User: An arginine on one strand of my target, a flavin reductase from Thermoprotei, is modelled between acidic side chains from both helices of a 68-residue minibinder. How do mutations in the binder affect this interface?

Target: MELADIFRDVMRRYPTGVTVVTSYLEGAPSGLTVNSFTSISIKPPTIGVFITTGSTGYRAIRSTGLYAVNILKHDQDWIAKRFSLDPPGKRFIDLRWFRSRVLGLPVISDSLAYIEAKVVSEIDIADHTLFVGEVVSAEILNDAEPLVYHMRTYKKV

Starting binder: LTREERIELIEEMIRATEAEFGRASRGFFELMKAAGGEEAKRIDKVQDKVLKPFVERLRALDALLAAQ

Backbone model:
């Protein structure tokens, strides 16, 4: 009965939205599924994402200093699974995406919304890095219900 | 060139542009972090001017690829 196991079980009861965080790595679009996204401030508009240090996602955001947050809608659990389970080089194959308005970052088509940000701070905390981003643009793409992650399962509202 | 060969060439041009864009953007982040304050704001405006042509170039190449 380890504290880590109990802590994991407790956190599973906390429902989250689901995002895919995108950038570029070595001249290619890069993305990973993230539910550790948060809004930090409205003035100035500021967000944060926690990325496993040393991961492909970490290397992508570090290499550009830029990232987009793609908020997934209720029927995009297959995208959430692809961006968590598939090899990084296969995630964008046969996926509709476009470049964001200001920074040209990968945006997943038919997501609820996206936010594009410039990194303003990188903070190492345990085995993760917090990438604090100042928002340069945001756009609502449709009015669908969100994808939710709860009890290790993707759900709709 | 065959259609397939044209696609490969355009995709190579896109990848090269994306790589250059990433390096430039990271360079500006490092410059702004080092400078801080009002100088960082000035560098941010320079970054916007430098990065905008890369985004426009990528869009033009995307359109060229789509026309194949």
């Amino acid at each position: 009965m380890e504290l880590a196991d109990i802590f994991r079980d407790v956190m599973r009861r906390y429902p989250t939205g689901v995002t895919v965080v995108t950038s570029y790595l070595e001249g290619a679009p890069s993305g990973l599924t993230v539910n550790s996204f948060t809004s930090i401030s409205i003035k100035p508009p500021t967000i944060g994402v926690f990325i496993t240090t040393g991961s492909t996602g970490y290397r992508a955001i570090r290499s550009t200093g830029l990232y987009a947050v793609n908020i997934l809608k209720h029927d995009q659990d297959w995208i959430a699974k692809r961006f968590s389970l598939d090899p990084p080089g296969k995630r964008f194959i046969d996926l509709r995406w476009f470049r964001s308005r200001v920074l040209g970052l990968p945006v997943i088509s038919d997501s609820l919304a996206y936010i594009e940000a410039k990194v303003v701070s990188e903070i190492d905390i345990a085995d993760h890095t917090l990438f604090v981003g100042e928002v340069v643009s945001a756009e609502i793409l449709n009015d669908a219900e969100p994808l939710v992650y709860h009890m290790r399962t993707y759900k709709k509202v | 060139l065959t259609r397939e060969e044209r696609i490969e060439l355009i995709e190579e041009m896109i990848r090269a542009t994306e790589a250059e864009f990433g390096r430039a953007s990271r360079g500006f982040f490092e410059l702004m972090k080092a400078a801080g304050g009002e100088e960082a704001k000035r560098i941010d405006k320079v970054q916007d001017k430098v990065l905008k042509p890369f985004v426009e170039r990528l869009r033009a190449l995307d359109a060229l690829l789509a026309a194949q």

Expert: That is the target's Arg99, paired with binder Glu18 on the first helix and Asp62 on the second. All structures and outcomes here are computed, not measured. Each candidate is compared with the reference, the best design so far.

User: What do S25D, R26K and D44F do together?

Expert: They are predicted to be very damaging. In the reference, Ser25 hydrogen-bonds to the backbone of target Thr64, while Arg26 and Asp44 form salt bridges with target Glu122 and Lys118. Phenylalanine cannot form such a bridge, but the candidate has no reliable pose to show which mutation matters.

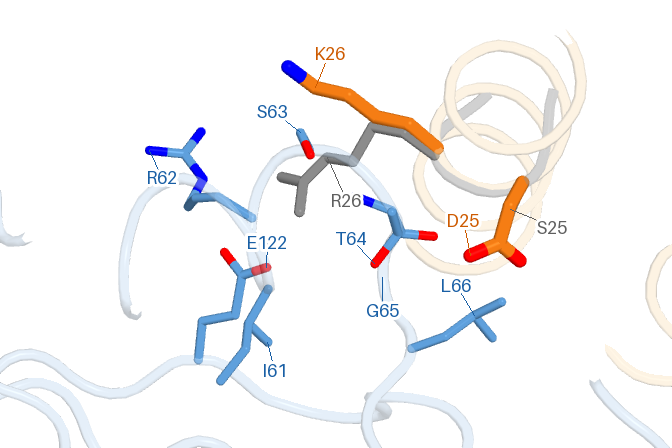
R26K and S25D overlaid on the reference pose near target Arg62, Thr64 and Glu122, with old side chains gray, new ones orange and target residues blue. Each close-up shows one of several predicted models, with close polar atoms joined by dashes; the text goes by what most predictions agree on, which may be fewer bonds.

User: And I14Y with R59Q?

Expert: Expect them to hurt badly. Binder Ile14 only grazes target Arg99, while Arg59 hydrogen-bonds to the target backbone at Ser100 and Arg101. Glutamine is shorter and neutral, though the uncertain placement leaves the cause open.

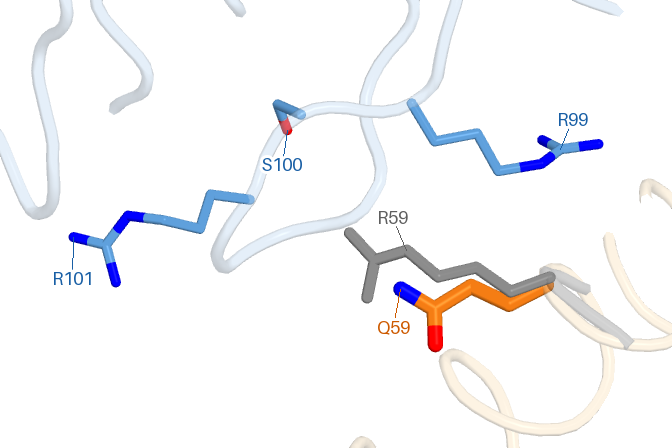
R59Q overlaid near target Arg99, Ser100 and Arg101.

User: What about I14F alone?

Expert: This is a much poorer predicted binder, with no dependable pose. Ile14's slight contact does not explain that, although an aromatic ring may not fit here on the first helix.

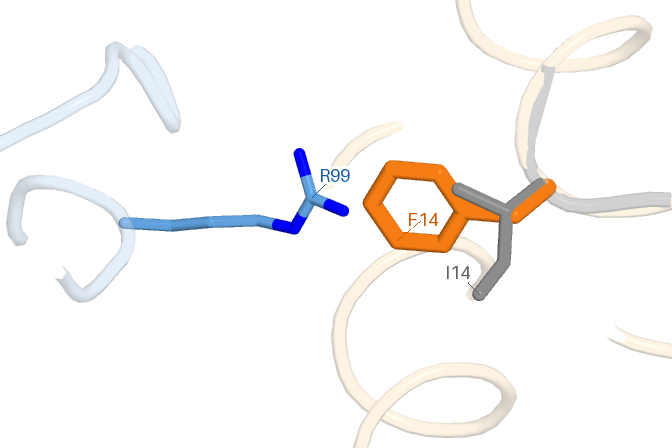
I14F overlaid near target Arg99.

User: How do D44N and D62E fare?

Expert: They are predicted to be severely damaging. Asparagine removes the charge facing target Lys118, and glutamate lengthens the acid facing target Arg99. Either could disturb a salt bridge, but the pose is unresolved.

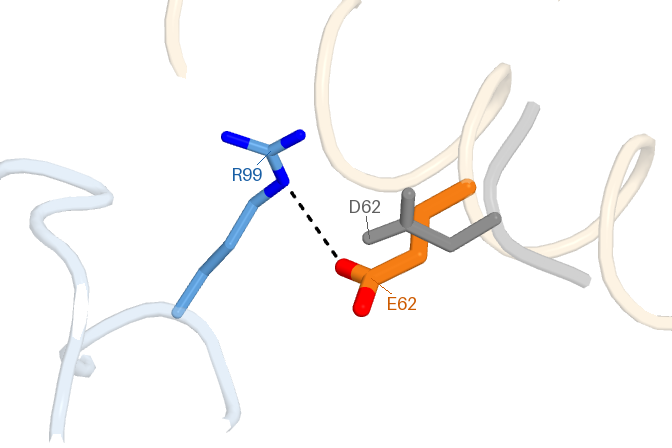
D62E beside target Arg99.

User: And S25E with R59K?

Expert: Predicted binding is far poorer, with no convincing placement. Glutamate puts bulk and charge where Ser25 nestles against target Leu66, and lysine offers fewer hydrogen-bond donors than Arg59. Their effects cannot be separated.

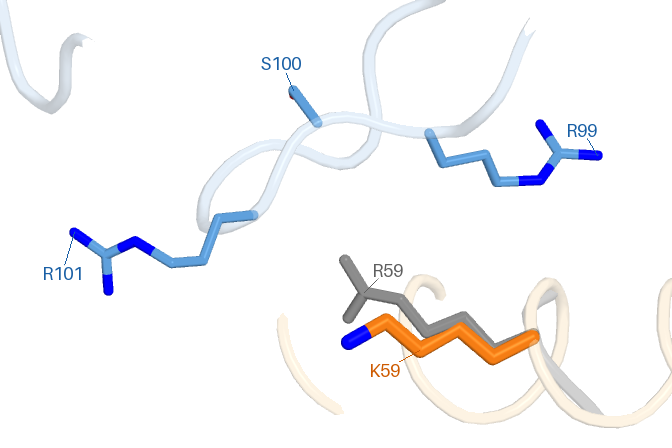
R59K overlaid near target Arg99, Ser100 and Arg101.

User: What happens with R15Y, F29M and L58W?

Expert: They are expected to hurt greatly. Binder Arg15 brushes target Gly27, Phe29 lies against target Val119, Val120 and Glu122, and Leu58 rests on target Arg99. Losing the ring at 29 or adding bulk elsewhere could spoil the fit, but no clear pose emerges.

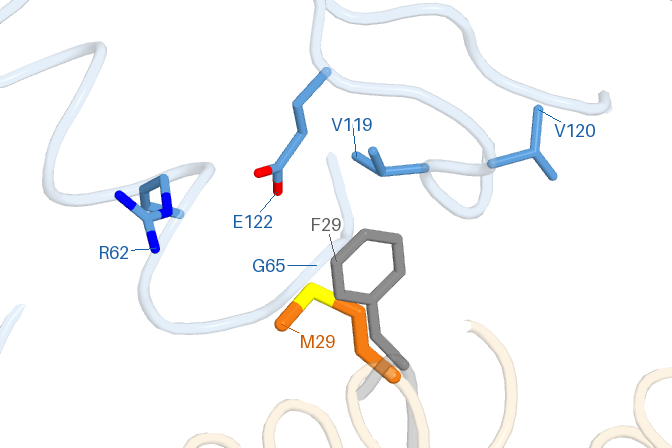
F29M overlaid near target Val119, Val120 and Glu122.

User: And L58W with R15Q and R23H?

Expert: That is a poorer predicted binder, again without a settled pose. The binder's replaced arginines only skim target Gly27 and Ser63. Tryptophan may crowd target Arg99, though it is never tested alone.

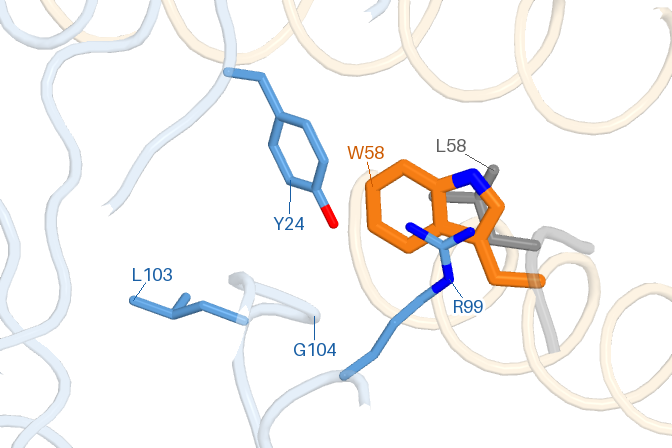
L58W near target Tyr24, Arg99 and Leu103.

User: What does F29Y do?

Expert: It is predicted to be highly advantageous and becomes the reference. The ring keeps target Val119, now meets target Arg62 and Gly65, and gains a hydrogen bond to target Glu122. Binder Lys33 also pairs with that glutamate, while Ser25 loses its backbone bond. A hydroxyl plausibly suits this partly polar patch.

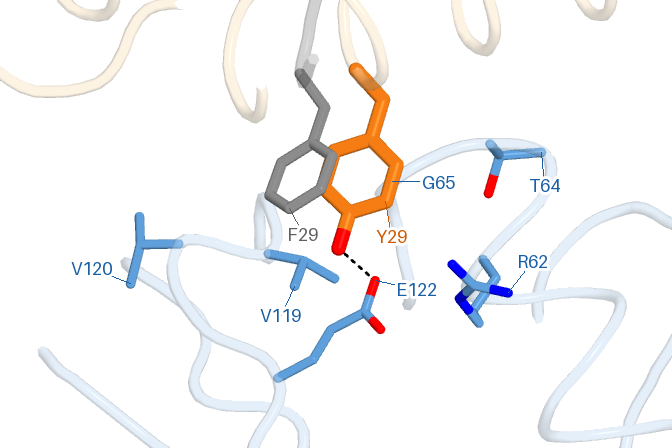
F29Y among target Arg62, Gly65, Val119 and Glu122.

User: And R59N on the second helix?

Expert: It is expected to hurt considerably. In this reference, Arg59 hydrogen-bonds to the backbone of target Arg99, which the shorter asparagine hardly reaches. Binder Lys33 also loses its salt bridge, so the cost may extend beyond position 59.

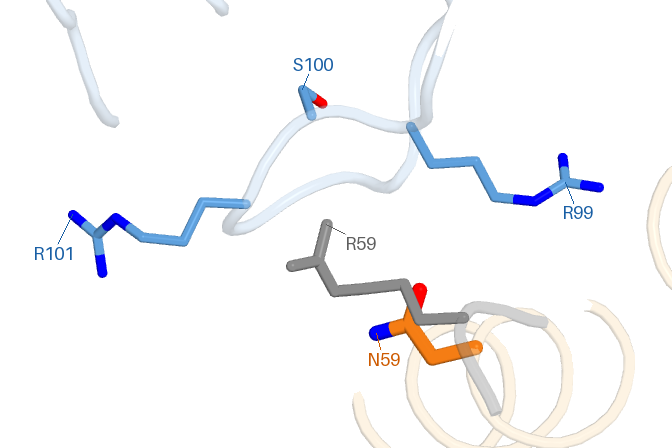
R59N near target Arg99, Ser100 and Arg101.

User: How about Y29F, D44E and V55A?

Expert: They give a far poorer predicted binder with no trustworthy pose. Y29F removes the helpful hydroxyl, D44E lengthens the partner of target Lys118, and V55A trims a side chain covering target Leu103 and Gly104. The reversion probably contributes.

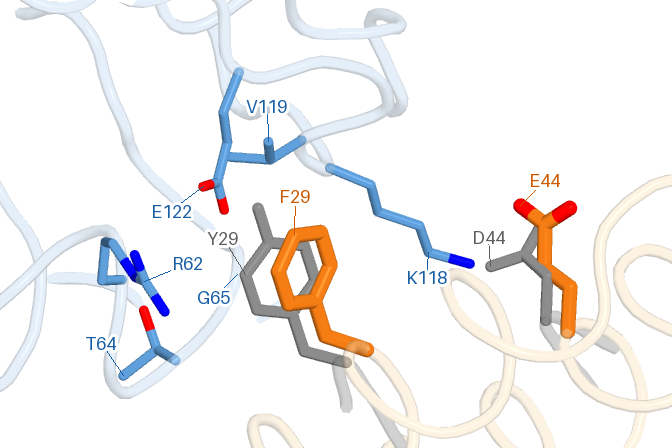
Y29F and D44E near target Lys118, Val119 and Glu122.

User: What about F21K?

Expert: It is predicted to be tolerated, with little net change, so the reference stays. Phe21's packing on target Tyr24 and Leu66 gives way to a lysine hydrogen bond with the backbone of target Leu103. Binder Glu18 gains a hydrogen bond to Tyr24, so polar gains may offset the lost packing.

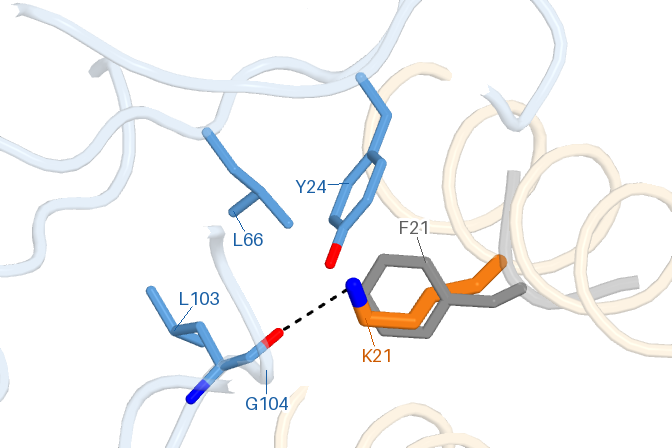
F21K among target Tyr24, Leu66 and Leu103.

User: And F21K together with L9A?

Expert: The pair is expected to help, and both enter the reference. Lys21 makes the same backbone bond, so the difference points to L9A. Position 9, on the first helix, has no lasting target contact with either side chain, leaving the gain unexplained.

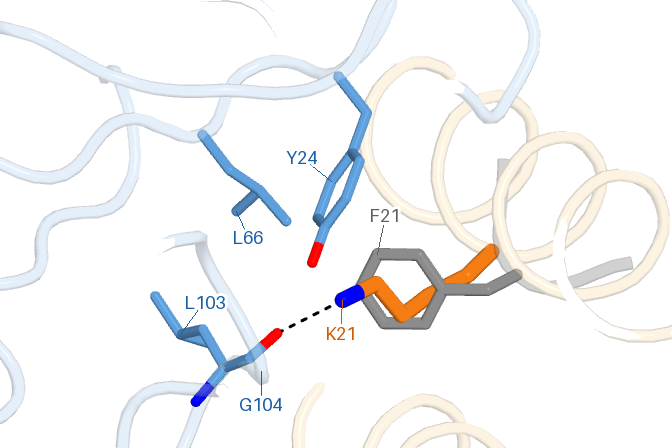
F21K near target Tyr24, Leu103 and Gly104.

User: What does K21R do?

Expert: It is predicted to be very damaging. Arginine retains the bond to target Leu103 and adds packing on target Leu66, so the contacts do not account for the drop. Its broader tip may fit less comfortably.

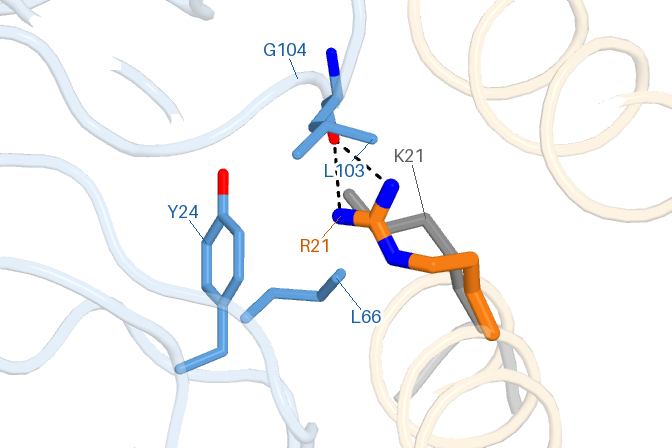
K21R near target Leu66 and Leu103.

User: And S25K?

Expert: Predicted binding is much poorer, and placement becomes uncertain. Ser25 sits against target Leu66 and the Thr64 backbone. Aspartate and glutamate here also appeared in poorer candidates, suggesting limited room or intolerance of charge.

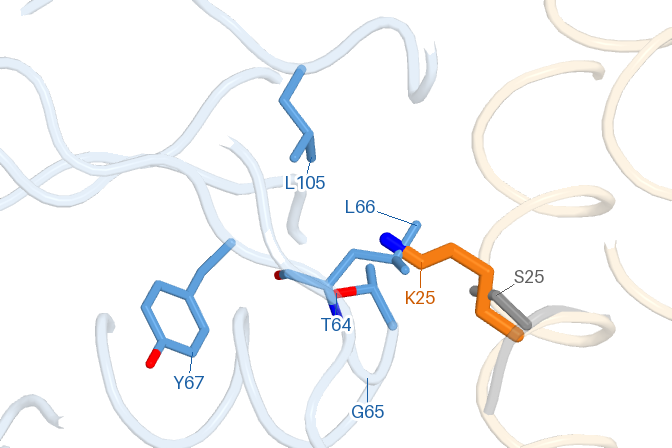
S25K overlaid near target Thr64, Gly65 and Leu66.

User: How do E39L, D44E and P53E fare?

Expert: They are expected to hurt substantially, leaving no reliable pose. Of these second-helix positions, only 44 steadily touches the target, at Lys118. Glutamate preserves its charge, so the contacts offer no clear explanation.

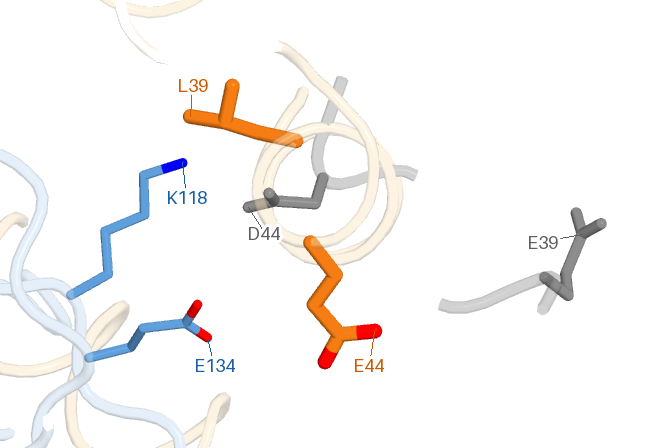
D44E and E39L overlaid, with target Lys118 and Glu134.

User: And D44K, D48Y and D62E?

Expert: These are predicted to be severely damaging. Binder Asp44 and Asp48 both pair with target Lys118, and the mutations reverse one charge and remove the other. Repulsion is plausible, but the pose is unresolved and the partner of target Arg99 changes too.

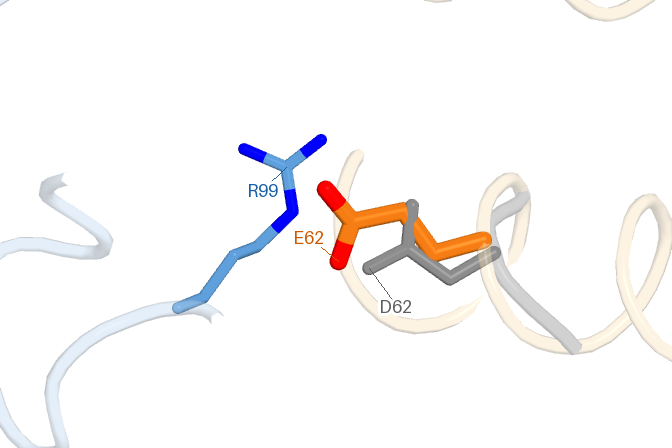
D62E overlaid beside target Arg99.

User: What about I14V with R15Y?

Expert: This is a far poorer predicted binder. Val14 still just brushes target Arg99, while Tyr15 keeps target Gly27 and adds Ala28. The extra contact brings no overall benefit, and the loss is unexplained.

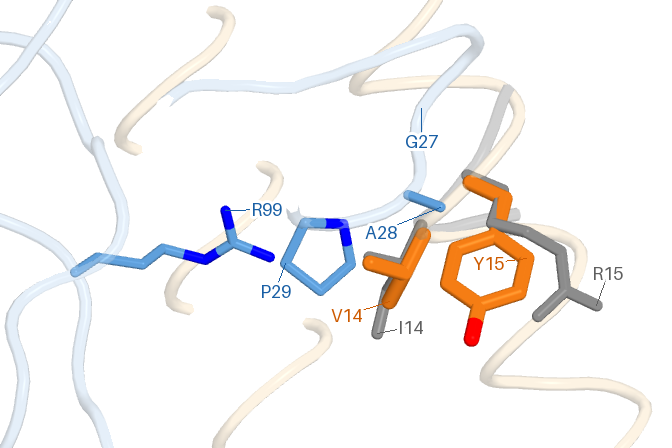
R15Y and I14V near target Gly27, Ala28 and Arg99.

User: And Y29F with D62R?

Expert: Expect them to hurt badly. Tyr29, which in this reference lies on target Val119, Val120 and Glu122, loses its hydroxyl, and a positive charge replaces the acid facing target Arg99. Both could contribute, though no firm pose confirms it.

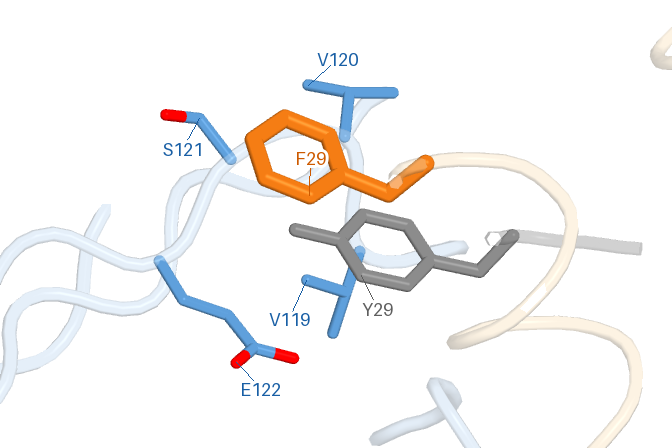
Y29F overlaid near target Val119, Val120 and Glu122.

User: What do D44E, P53E and R59N do together?

Expert: They are predicted to be advantageous and are carried forward. Glu44 keeps the bridge to target Lys118 despite nearby target Glu134, Glu53 makes no steady contact, and Asn59 gives up Arg59's backbone bonds. Elsewhere, binder Lys21 hydrogen-bonds to target Gly104's backbone, Gln47 hydrogen-bonds to Lys118, and Leu51 meets target Leu66. Replacing proline may steady the second helix, but each mutation also appears in a poorer candidate, so none earns individual credit.

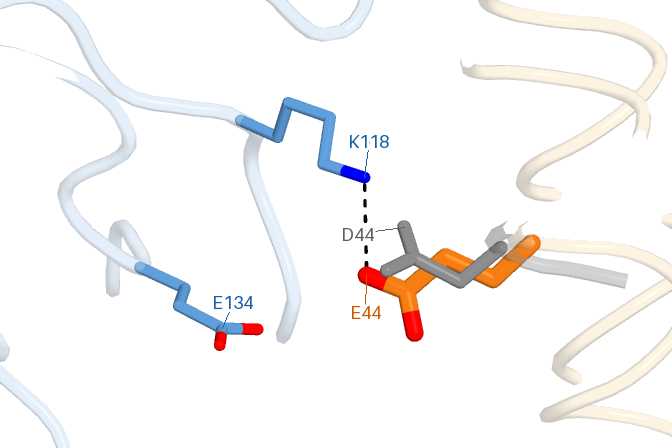
D44E near target Lys118 and Glu134.

User: Which design comes out best?

Expert: That last candidate, a far better predicted binder than the start, with a confidently modelled interface. It carries L9A, F21K, F29Y, D44E, P53E and R59N.

Final binder: LTREERIEAIEEMIRATEAEKGRASRGFYELMKAAGGEEAKRIEKVQDKVLKEFVERLNALDALLAAQ

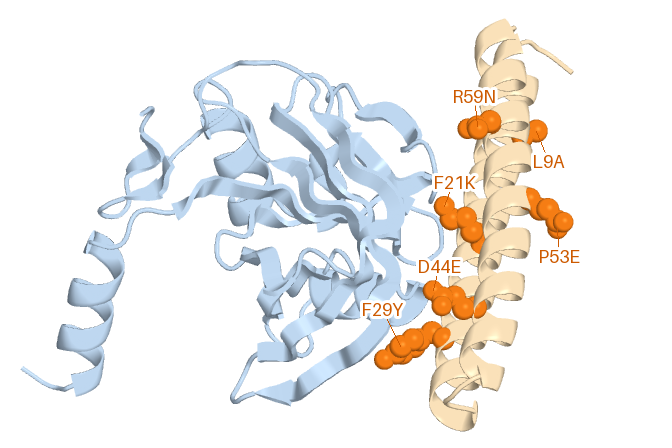
The final complex, with the target pale blue, the binder pale orange and side chains that differ from the start as orange spheres.

User: So what does this target want from a binder?

Expert: The predictions favor acids at binder positions 44 and 48 for target Lys118, and at 18 and 62 for target Arg99. The clearest single gain is tyrosine at 29, beside target Val119 and Glu122, although its hydrogen bond does not persist in the final model.

The best design also keeps a small Ser25 and a long Arg26 along the target backbone around Thr64, with Lys21 reaching the backbone of target Leu103 and Gly104. Binder Leu51, Val55 and Leu58 supply aliphatic packing on target Leu66, Leu103 and Arg99. Away from the interface, alanine is favored at 9 alongside Lys21.

The predictions argue against aromatics at 14, arginine at 21 and charged side chains at 25. Removing or reversing the acids, or putting tryptophan at 58, also looks unfavorable, though only combinations test this. Asparagine at 59 is favored only together with Glu44 and Glu53.